A binder for this site on a transcriptional regulator from Bacteroidota faced a problem of mixed chemistry. The largely helical surface set leucines, phenylalanines and a valine among glutamates, aspartates and lysines, so covering its greasy parts meant also accommodating charges of both signs.

Target sequence: MKLVIVTAVEEFQKDVLKLFKNSNIQNFSSSDIDGHKNSAPVLMASSWFPGEKFGNESRLFFSFTNDENIDVLFLQIKEFNNQLETNNPIKAVVVPIEKFI

Starting antibody Fv: VH: EVQLQESGPSLVKPSQTLSLTCSVTGDSDDLLFWSWIRKFPGNKLEYMGYINKNGKTNYHPSLKSRISITRDTSKNQYYLQLNSVTTEDTATYYCARPGLEYWGQGTSVTVSS VL: DIVLTQSPATLSVTPGDSVSLSCRASQSIDQFLHWYQQKSHESPRLLIKYAKYLQSGIPSRFSGSGSGTDFTLSINSVETEDFGMYFCQQSDSKLYTFGGGTKLEIK

Structure prediction before any mutation:
Amino acid sequence: MKLVIVTAVEEFQKDVLKLFKNSNIQNFSSSDIDGHKNSAPVLMASSWFPGEKFGNESRLFFSFTNDENIDVLFLQIKEFNNQLETNNPIKAVVVPIEKFI
Amino acid sequence: EVQLQESGPSLVKPSQTLSLTCSVTGDSDDLLFWSWIRKFPGNKLEYMGYINKNGKTNYHPSLKSRISITRDTSKNQYYLQLNSVTTEDTATYYCARPGLEYWGQGTSVTVSS
Amino acid sequence: DIVLTQSPATLSVTPGDSVSLSCRASQSIDQFLHWYQQKSHESPRLLIKYAKYLQSGIPSRFSGSGSGTDFTLSINSVETEDFGMYFCQQSDSKLYTFGGGTKLEIK
């Protein structure tokens, strides 16, 4: 079991929900977040937090799930970003879980 | 559920413009991109191009000089125009989102004098 | 363009046979390869996404394998409803391409 975190601009909220469903990720949590980036958008870290402060237009999604679901999710996100050609691609990270209760 | 239905003429004369409409019903106002695909006689499929939700298009290089894909978001309609058609453009035309389960039923178009 | 080459062009079999259909890509497409079935007068039906993930409602006798350039669709014990055209399609590039198809027909 691992933690997957997905961030996206608000306009992609329904898309993320569909990507989760198609990946068999049935249980997840989400929250509104503010995306911040500097004036140099080529930095990898800045692209992880999409949007502008004034937009307040991002969501964070997370789930505890298995590797197969995560693999499918990442393939779908890569395909989605490639086809949409947006300045605010969907971002995801997988984190191993050291402890939980 | 999203439903796609193609409409347009079944016969077009050479050198004319083929114009097709894809009508989308269901909850589609927040979705992604829409594609046009055609199947030639002999069962060969060709991905013609797409338009995404931001209005950006990408076309098959062999069609780039004569294809146009547009949309009217107020009508939930997506359009294909193919200029200067020849008999080699005779095909069944589909609107679709490849990689998803949603394809239209297809519309057969014959280019003939 | 990423060219997908399907082989064989036609595969004649008896119901109950097990078969494999090949799709080879002109460059690595990782796992971004999908399989479709199309029967006469029907729209294509998605069978398998990302080389190996069987779609909901598709019988378990269908399976997919491969990565990179070489991909296989396998049908274990072909049934009469399985006859038709099979296409592979890649989504690694912005413009999708399809293979030329394999016709699965009754011997």
């Amino acid at each position: 079991m691992k933690l997957v975190i997905v961030t996206a601009v608000e306009e992609f909220q329904k898309d993320v929900l569909k990507l989760f469903k198609n990946s068999n990720i049935q249980n997840f949590s989400s929250s509104d977040i503010d995306g911040h980036k500097n004036s140099a958008p080529v930095l990898m870290a800045s692209s992880w937090f999409p949007g502008e402060k004034f937009g307040n237009e991002s969501r964070l999604f997370f789930s505890f799930t298995n590797d197969e679901n995560i693999d499918v999710l990442f393939l779908q996100i890569k395909e989605f970003n490639n086809q949409l050609e947006t300045n605010n691609p969907i971002k995801a990270v997988v984190v191993p879980i050291e402890k939980f209760i | 559920e999203v439903q796609l239905q193609e409409s347009g003429p079944s016969l077009v004369k050479p050198s004319q413009t083929l114009s097709l409409t894809c009508s989308v019903t269901g909850d589609s106002d927040d979705l992604l991109f829409w594609s046009w695909i055609r199947k030639f006689p002999g069962n060969k499929l060709e991905y013609m191009g797409y338009i995404n939700k931001n209005g950006k298009t990408n076309y098959h290089p062999s069609l780039k000089s004569r294809i146009s894909i547009t949309r009217d978001t107020s009508k939930n309609q997506y359009y294909l125009q193919l200029n200067s058609v020849t008999t080699e453009d005779t095909a069944t035309y589909y609107c679709a989102r490849p990689g998803l389960e949603y394809w239209g039923q297809g519309t057969s178009v014959t280019v003939s004098s | 363009d990423i060219v997908l080459t399907q082989s064989p062009a036609t595969l004649s079999v008896t119901p109950g046979d097990s078969v494999s259909l090949s799709c080879r890509a002109s460059q690595s497409i990782d796992q971004f390869l999908h399989w479709y079935q199309q029967k006469s007068h029907e729209s294509p039906r998605l069978l398998i996404k990302y080389a190996k993930y069987l779609q909901s409602g598709i019988p378990s006798r269908f399976s997919g394998s491969g990565s990179g350039t070489d991909f296989t669709l396998s049908i274990n014990s072909v049934e009469t409803e399985d006859f038709g055209m099979y296409f592979c399609q890649q989504s690694d590039s912005k413009l999708y391409t399809f293979g030329g198809g394999t016709k699965l027909e009754i011997k």

Binder residues carry the prefix H: (heavy chain) or L: (light chain), unprefixed residues belong to the target, and numbering is sequential along each chain. All structures and outcomes were computed, and none was tested by experiment. In each round, a script mutated the best design so far, called the incumbent.

## Round 1: H:D27Q

This mutation removed a negative charge from CDR-H1, where H:Asp27 had no consistent contact with the target. Predicted affinity stayed about level with that of the starting design, which remained the incumbent. The glutamine found no lasting partner either, so the position probably lay too far out for its charge to matter.

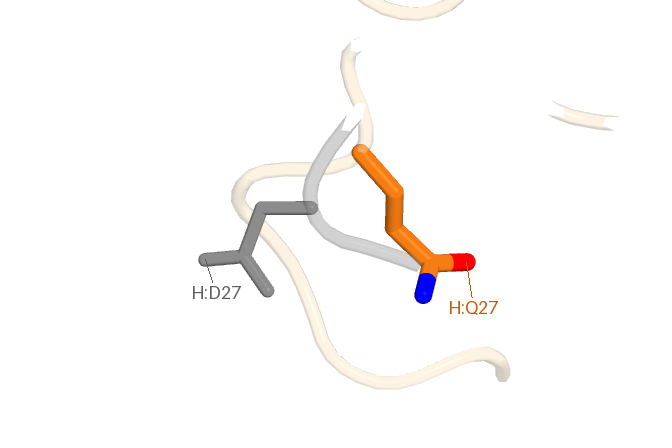
H:D27Q, with the old binder laid onto the new pose, the old side chain gray and the new one orange; target residues, blue in other close-ups, were too distant to draw. These views use one predicted model apiece and draw its polar contacts as dashes; the discussion ignores those that don't recur across predictions.

## Round 2: L:K94H

In CDR-L3, L:Lys94 lay against Asn82 and Glu85, hydrogen-bonded to the Gln83 backbone and formed a salt bridge with Glu85. L:K94H gave no real change in modelled binding and was set aside. The histidine rested on Glu85 and hydrogen-bonded to it, suggesting that a polar partner could stand in for a full positive charge.

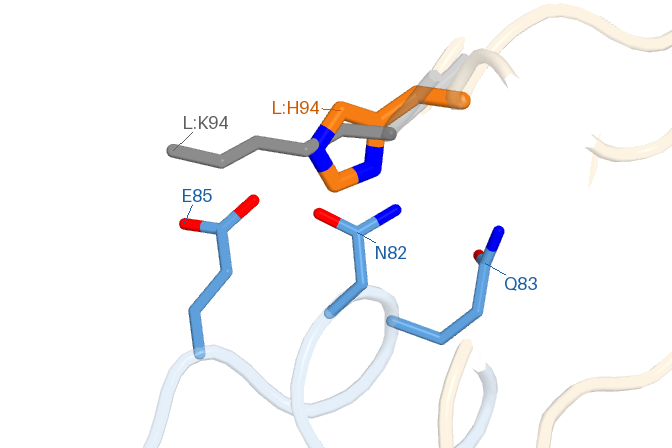
L:K94H beside Asn82, Gln83 and Glu85.

## Round 3: H:K53S, L:K49L and L:Y50D

H:Lys53 in CDR-H2 leaned on Leu84, while the framework residue L:Lys49 only grazed Asn22 and Gln76. L:Tyr50 in CDR-L2 covered Leu75, Gln76 and Glu79 and hydrogen-bonded to that glutamate.

With all three replaced, the binder was predicted to hold the target far more loosely, and the variant was dropped. No reliable pose emerged. Trading an aromatic ring for a carboxylate beside Glu79 could have cost packing and added repulsion, but this round could not separate the three mutations.

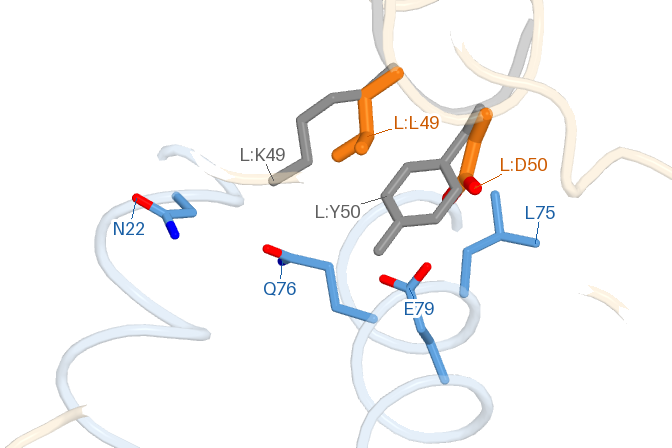
L:Y50D and L:K49L, with the variant laid onto the earlier design's pose, near Asn22, Leu75, Gln76 and Glu79.

## Round 4: H:K56Q

H:Lys56 in CDR-H2 lay along Glu85 and made a salt bridge with it. Replacing it with glutamine was predicted to benefit binding, and the variant became the incumbent.

H:Gln56 hydrogen-bonded to the Glu85 backbone. Nearby, H:Asn52 gained a hydrogen bond to the Gln83 backbone and H:Asn54 settled against Leu84. Exposed salt bridges often contribute little because water competes for both charges, and the neutral amide may have let the loop fit more closely.

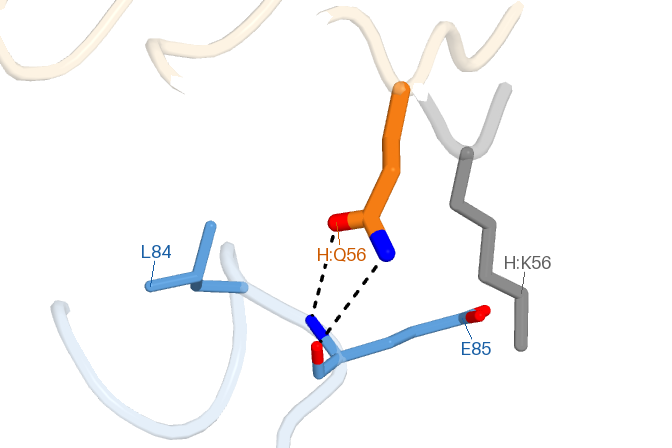
H:K56Q beside Leu84 and Glu85.

## Round 5: L:S91T

L:Ser91 in CDR-L3 hydrogen-bonded to Glu79. Adding a methyl group through L:S91T made computed binding no different, so serine stayed. Threonine kept the bond, as its hydroxyl would allow, although elsewhere H:Lys53 lost a hydrogen bond it had been making to the Glu11 backbone.

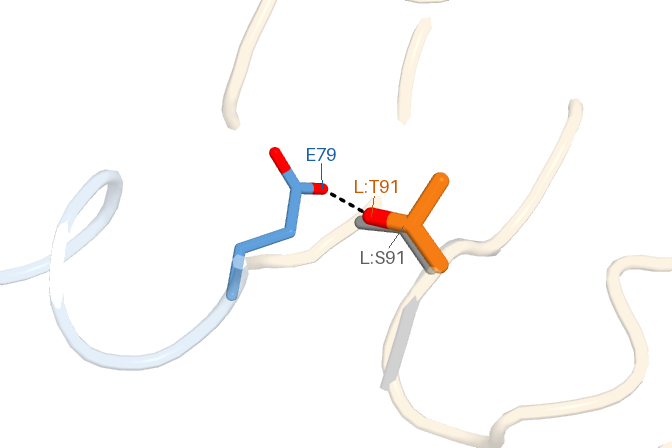
L:S91T beside Glu79.

## Round 6: H:F33Q

H:Phe33 in CDR-H1 made only glancing contact with Gln83 in the incumbent. The model suggested that glutamine here did not affect recognition, and the incumbent stood. H:Gln33 likewise only brushed Gln83, while H:Leu32 moved against that residue and L:Lys94 lost its packing on Asn82. The ring apparently contributed little at this stage.

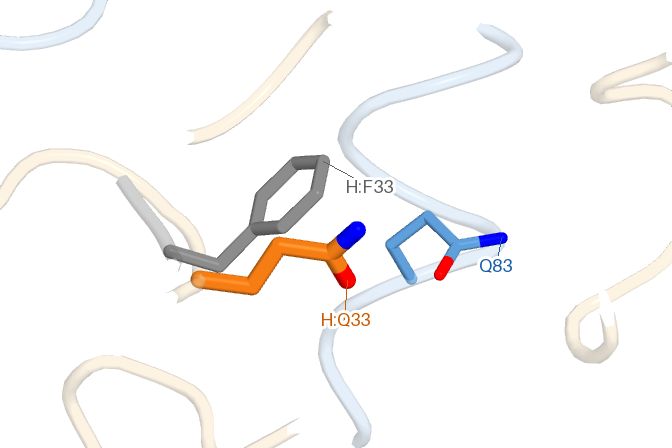
H:F33Q beside Gln83.

## Round 7: L:F32R, L:Y53H and L:S93G

L:Phe32 in CDR-L1 spread over Leu75, Lys78 and Glu79. L:Tyr53 in CDR-L2 rested on Glu68 and Val72, and L:Ser93 in CDR-L3 skimmed Asn82. Predicted affinity fell steeply after the three mutations, which were discarded.

The histidine kept the tyrosine's partners and the glycine remained marginal. The arginine, however, lost Leu75 and Glu79 and put its positive charge close to Lys78. Glu79 also lost the packing of L:Tyr50 and the hydrogen bond from L:Ser91. Repulsion and lost aromatic cover offered a plausible explanation, though L:F32R was not tested alone.

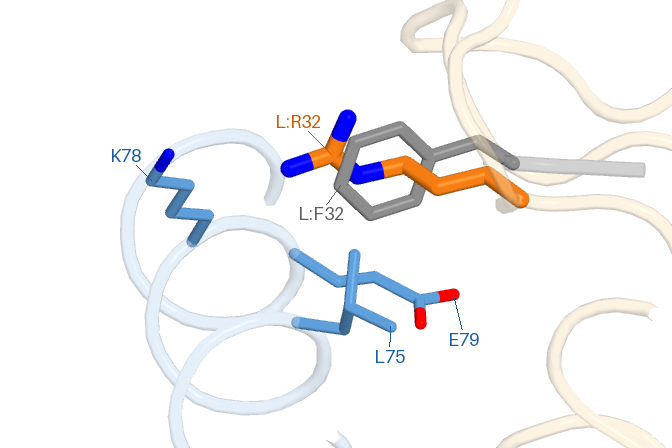
L:F32R beside Leu75, Lys78 and Glu79.

## Round 8: L:H34Y, L:Y50L and L:S91R

These mutations surrounded Glu79, which L:His34 in CDR-L1 grazed and to which L:Tyr50 and L:Ser91 both hydrogen-bonded. L:Tyr50 also covered Leu75 and Gln76. The computed result was an about equally good binder, which was not carried forward.

The pose shifted. All three new side chains met Leu75, with L:Leu50 also reaching Asp71 and Val72. H:Phe33 moved onto Glu79, L:Lys49 formed a salt bridge with Glu68, and H:Arg97 was no longer near the like charge of Lys18. A different arrangement seemed to compensate for the lost bonds to Glu79.

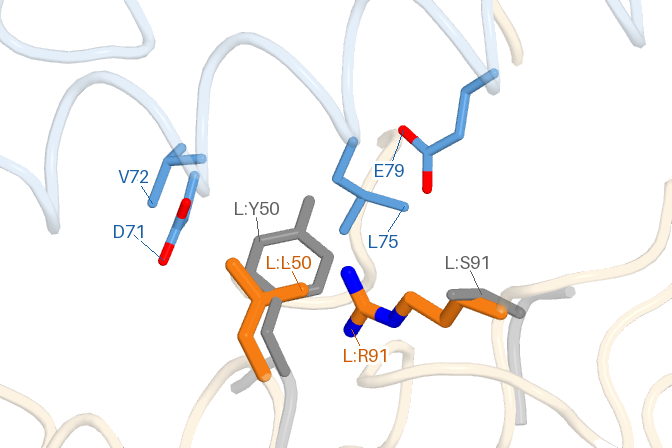
L:Y50L and L:S91R, with the old binder laid onto the new pose, near Asp71, Val72, Leu75 and Glu79.

## Round 9: H:L31H, H:N52H and L:Q31L

H:Leu31 in CDR-H1 touched Lys14, H:Asn52 in CDR-H2 lay on Leu84 and bonded to the Gln83 backbone, and L:Gln31 in CDR-L1 rested on Leu75. Once all three were exchanged, the binder was predicted to grip more tightly, and it became the incumbent.

H:His52 nestled against Phe12 and Leu84 and hydrogen-bonded to Asp15, which lost a salt bridge with H:Lys53. An imidazole suits such a spot, offering both a flat face and a polar edge. L:Leu31 gave Leu75 a nonpolar partner, whereas H:His31 had no stable contact. H:Asn54 gained a hydrogen bond to Glu11, and the L:Ser93 backbone one to Qln83's position in the target helix. No single mutation could be given the credit.

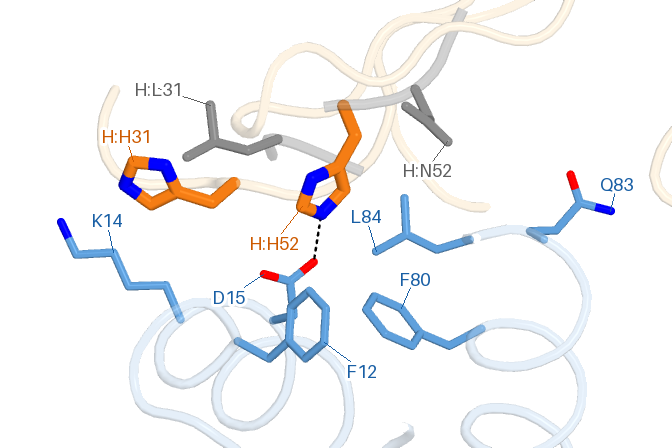
H:N52H and H:L31H among Phe12, Lys14, Asp15, Phe80, Gln83 and Leu84.

## Round 10: H:D29S, L:L31E and L:K94R

H:Asp29 in CDR-H1 just reached Lys14, L:Leu31 sat on Leu75, and L:Lys94 touched Asn82 and paired with Glu85. Together, the mutations were predicted to be highly detrimental to binding, and they were rejected.

The serine only brushed Lys18, and the glutamate nearly lost Leu75. The arginine kept the salt bridge and bonded to the Asn82 backbone, but the hydrogen bonds from H:His52 to Asp15 and from L:Ser93 to Gln83 disappeared, as did packing of H:Phe33 on Leu84. These scattered losses apparently outweighed new salt bridges to Lys14 and Asp15; which mutation caused them was unclear.

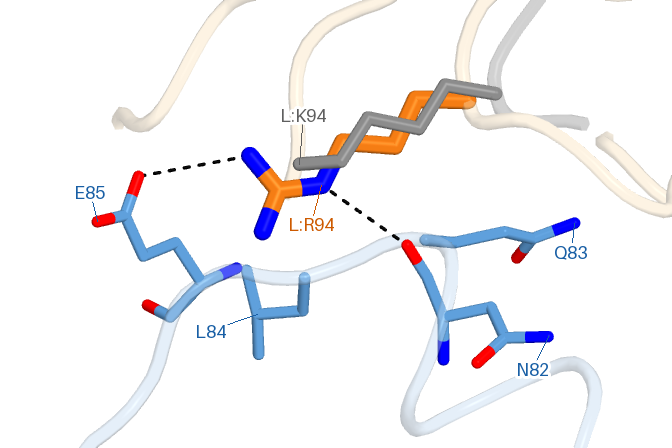
L:K94R beside Asn82, Gln83, Leu84 and Glu85.

## Round 11: L:Y50H

L:Tyr50 still lay across Leu75, Gln76 and Glu79, hydrogen-bonded to the last. Histidine made predicted binding weaker, so tyrosine was retained. The smaller ring preserved the hydrogen bond and the Leu75 contact but no longer packed against Gln76 or Glu79. In this pose, the tyrosine's breadth seemed to matter beyond its hydrogen bond.

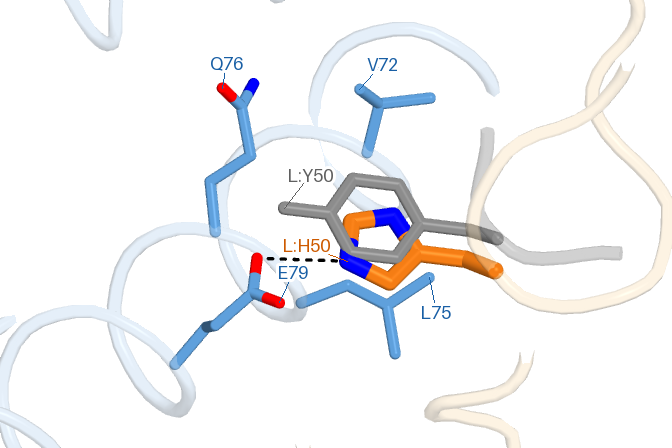
L:Y50H beside Val72, Leu75, Gln76 and Glu79.

## Round 12: H:N58R

H:Asn58 in CDR-H2 had no regular partner on the target. According to the model, arginine left recognition essentially unchanged, and it was not adopted. Yet it packed against Gln83, hydrogen-bonded to its side chain and backbone, and formed a salt bridge with Glu85. The cost of desolvating and ordering a long charged side chain may have cancelled those gains.

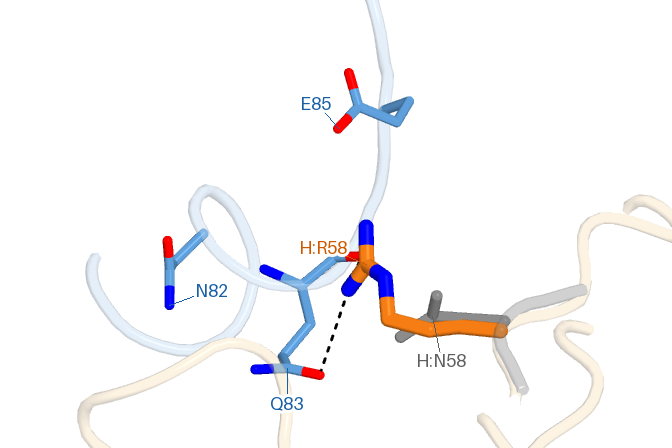
H:N58R beside Asn82, Gln83 and Glu85.

## Round 13: H:K53S

H:Lys53 now hydrogen-bonded to the Glu11 backbone. Predicted affinity increased with serine in its place, making this variant the incumbent.

H:Ser53 had no persistent target contact, and the gain elsewhere was a hydrogen bond from L:Lys49 to the Asn22 backbone. The contacts did not readily explain the improvement. The result did cast more suspicion on the light-chain mutations of round 3, although the background had since changed.

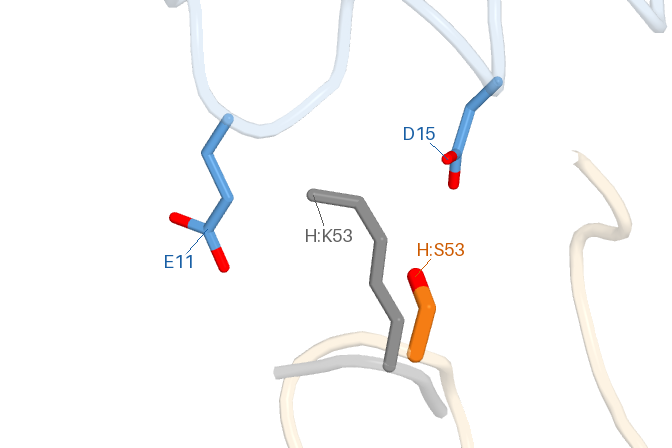
H:K53S near Glu11 and Asp15.

## Round 14: L:F32Y

This mutation added a hydroxyl to L:Phe32, the ring covering Leu75, Lys78 and Glu79. The prediction was no appreciable change in binding, and phenylalanine stayed. Tyrosine kept the same packing and added a hydrogen bond to the Leu75 backbone, suggesting that the shared ring did the useful work.

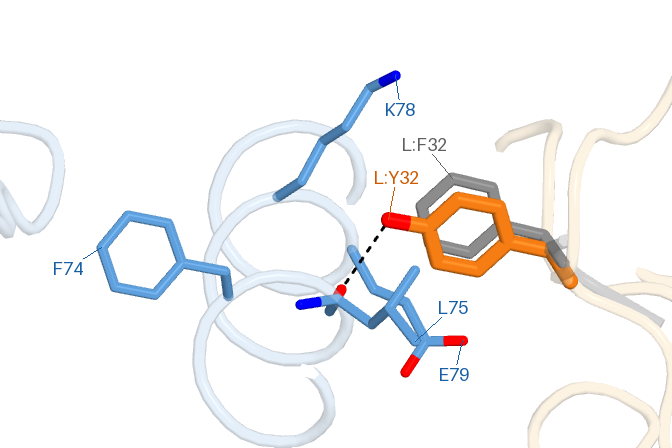
L:F32Y beside Phe74, Leu75, Lys78 and Glu79.

## Round 15: H:D27E, H:E101D and L:S91T

H:Asp27 remained out of contact, H:Glu101 in CDR-H3 grazed Asn22, and L:Ser91 touched and hydrogen-bonded to Glu79. With these conservative mutations, the binder was expected to bind much as before, and the incumbent held. Neither new acid engaged the target steadily, and threonine again reproduced serine's contacts. L:Lys49 lost its bond to Asn22, perhaps offset by new CDR-H1 packing on Lys14 and Lys18.

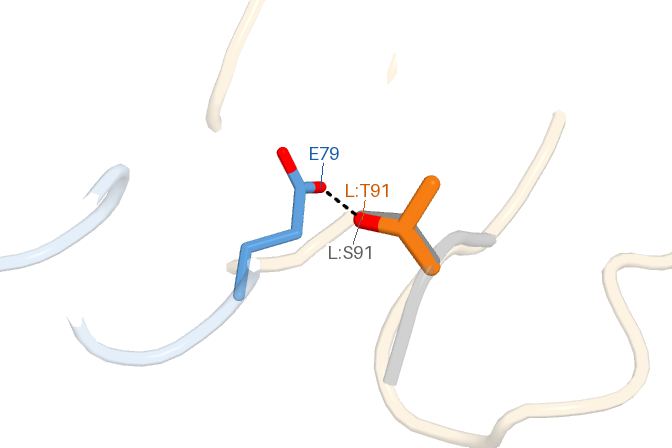
L:S91T beside Glu79.

## Round 16: H:L32G, L:L31E and L:F32Y

H:Leu32 in CDR-H1 rested on Asp15, L:Leu31 on Leu75, and L:Phe32 on Leu75, Lys78 and Glu79. The combination was predicted to be neutral for binding and was not kept.

Glycine nearly lost Asp15, but H:His31 picked up Lys14 and a backbone hydrogen bond to Lys18. The tyrosine again bonded to the Leu75 backbone, though it left Lys78. L:Glu31 stayed against Leu75 this time, so glutamate there was not necessarily enough to explain round 10.

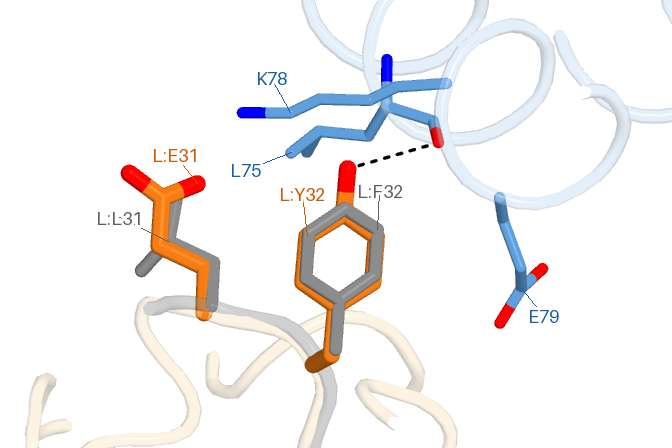
L:F32Y and L:L31E beside Leu75, Lys78 and Glu79.

## What the target favored

The best design came from round 13 and carried H:L31H, H:N52H, H:K53S, H:K56Q and L:Q31L. It was predicted to bind far better than the start, with a confidently modelled interface.

Final design: VH: EVQLQESGPSLVKPSQTLSLTCSVTGDSDDHLFWSWIRKFPGNKLEYMGYIHSNGQTNYHPSLKSRISITRDTSKNQYYLQLNSVTTEDTATYYCARPGLEYWGQGTSVTVSS VL: DIVLTQSPATLSVTPGDSVSLSCRASQSIDLFLHWYQQKSHESPRLLIKYAKYLQSGIPSRFSGSGSGTDFTLSINSVETEDFGMYFCQQSDSKLYTFGGGTKLEIK

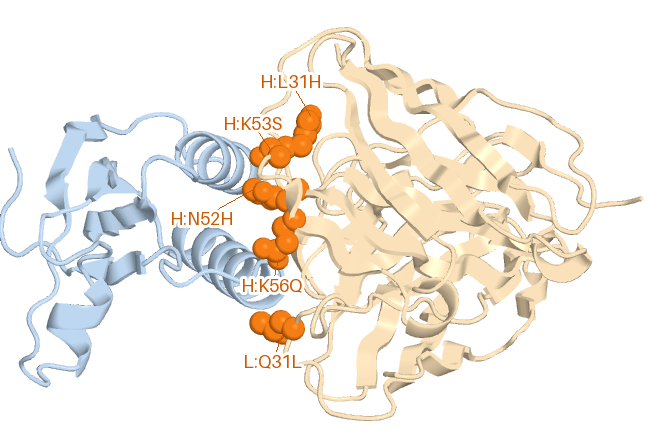
The whole final complex, with the target pale blue, the binder pale orange and the side chains that differ from the start as orange spheres.

The predictions favored broad aromatic cover from the light chain over Leu75 to Glu79, with tyrosine at L:50 and phenylalanine or tyrosine at L:32. Serine or threonine at L:91 supplied a hydroxyl to Glu79, while L:Leu31 and L:Tyr53 extended the packing along the helix. CDR-L3 held Asn82 and Gln83 through backbone hydrogen bonds, and either lysine or histidine at L:94 served Glu85.

In CDR-H2, the predictions favored neutral polar side chains: glutamine at H:56 by the Glu85 backbone, serine rather than lysine at H:53 and, as part of a joint change, histidine at H:52 between Phe12, Leu84 and Asp15.

They argued against shrinking L:Tyr50 on its own and, less certainly, against an acid beside Glu79 or a positive charge beside Lys78. Nor did they favor adding salt bridges for their own sake, since a new one to Glu85 brought no predicted gain, while exchanging an existing one for a backbone hydrogen bond did.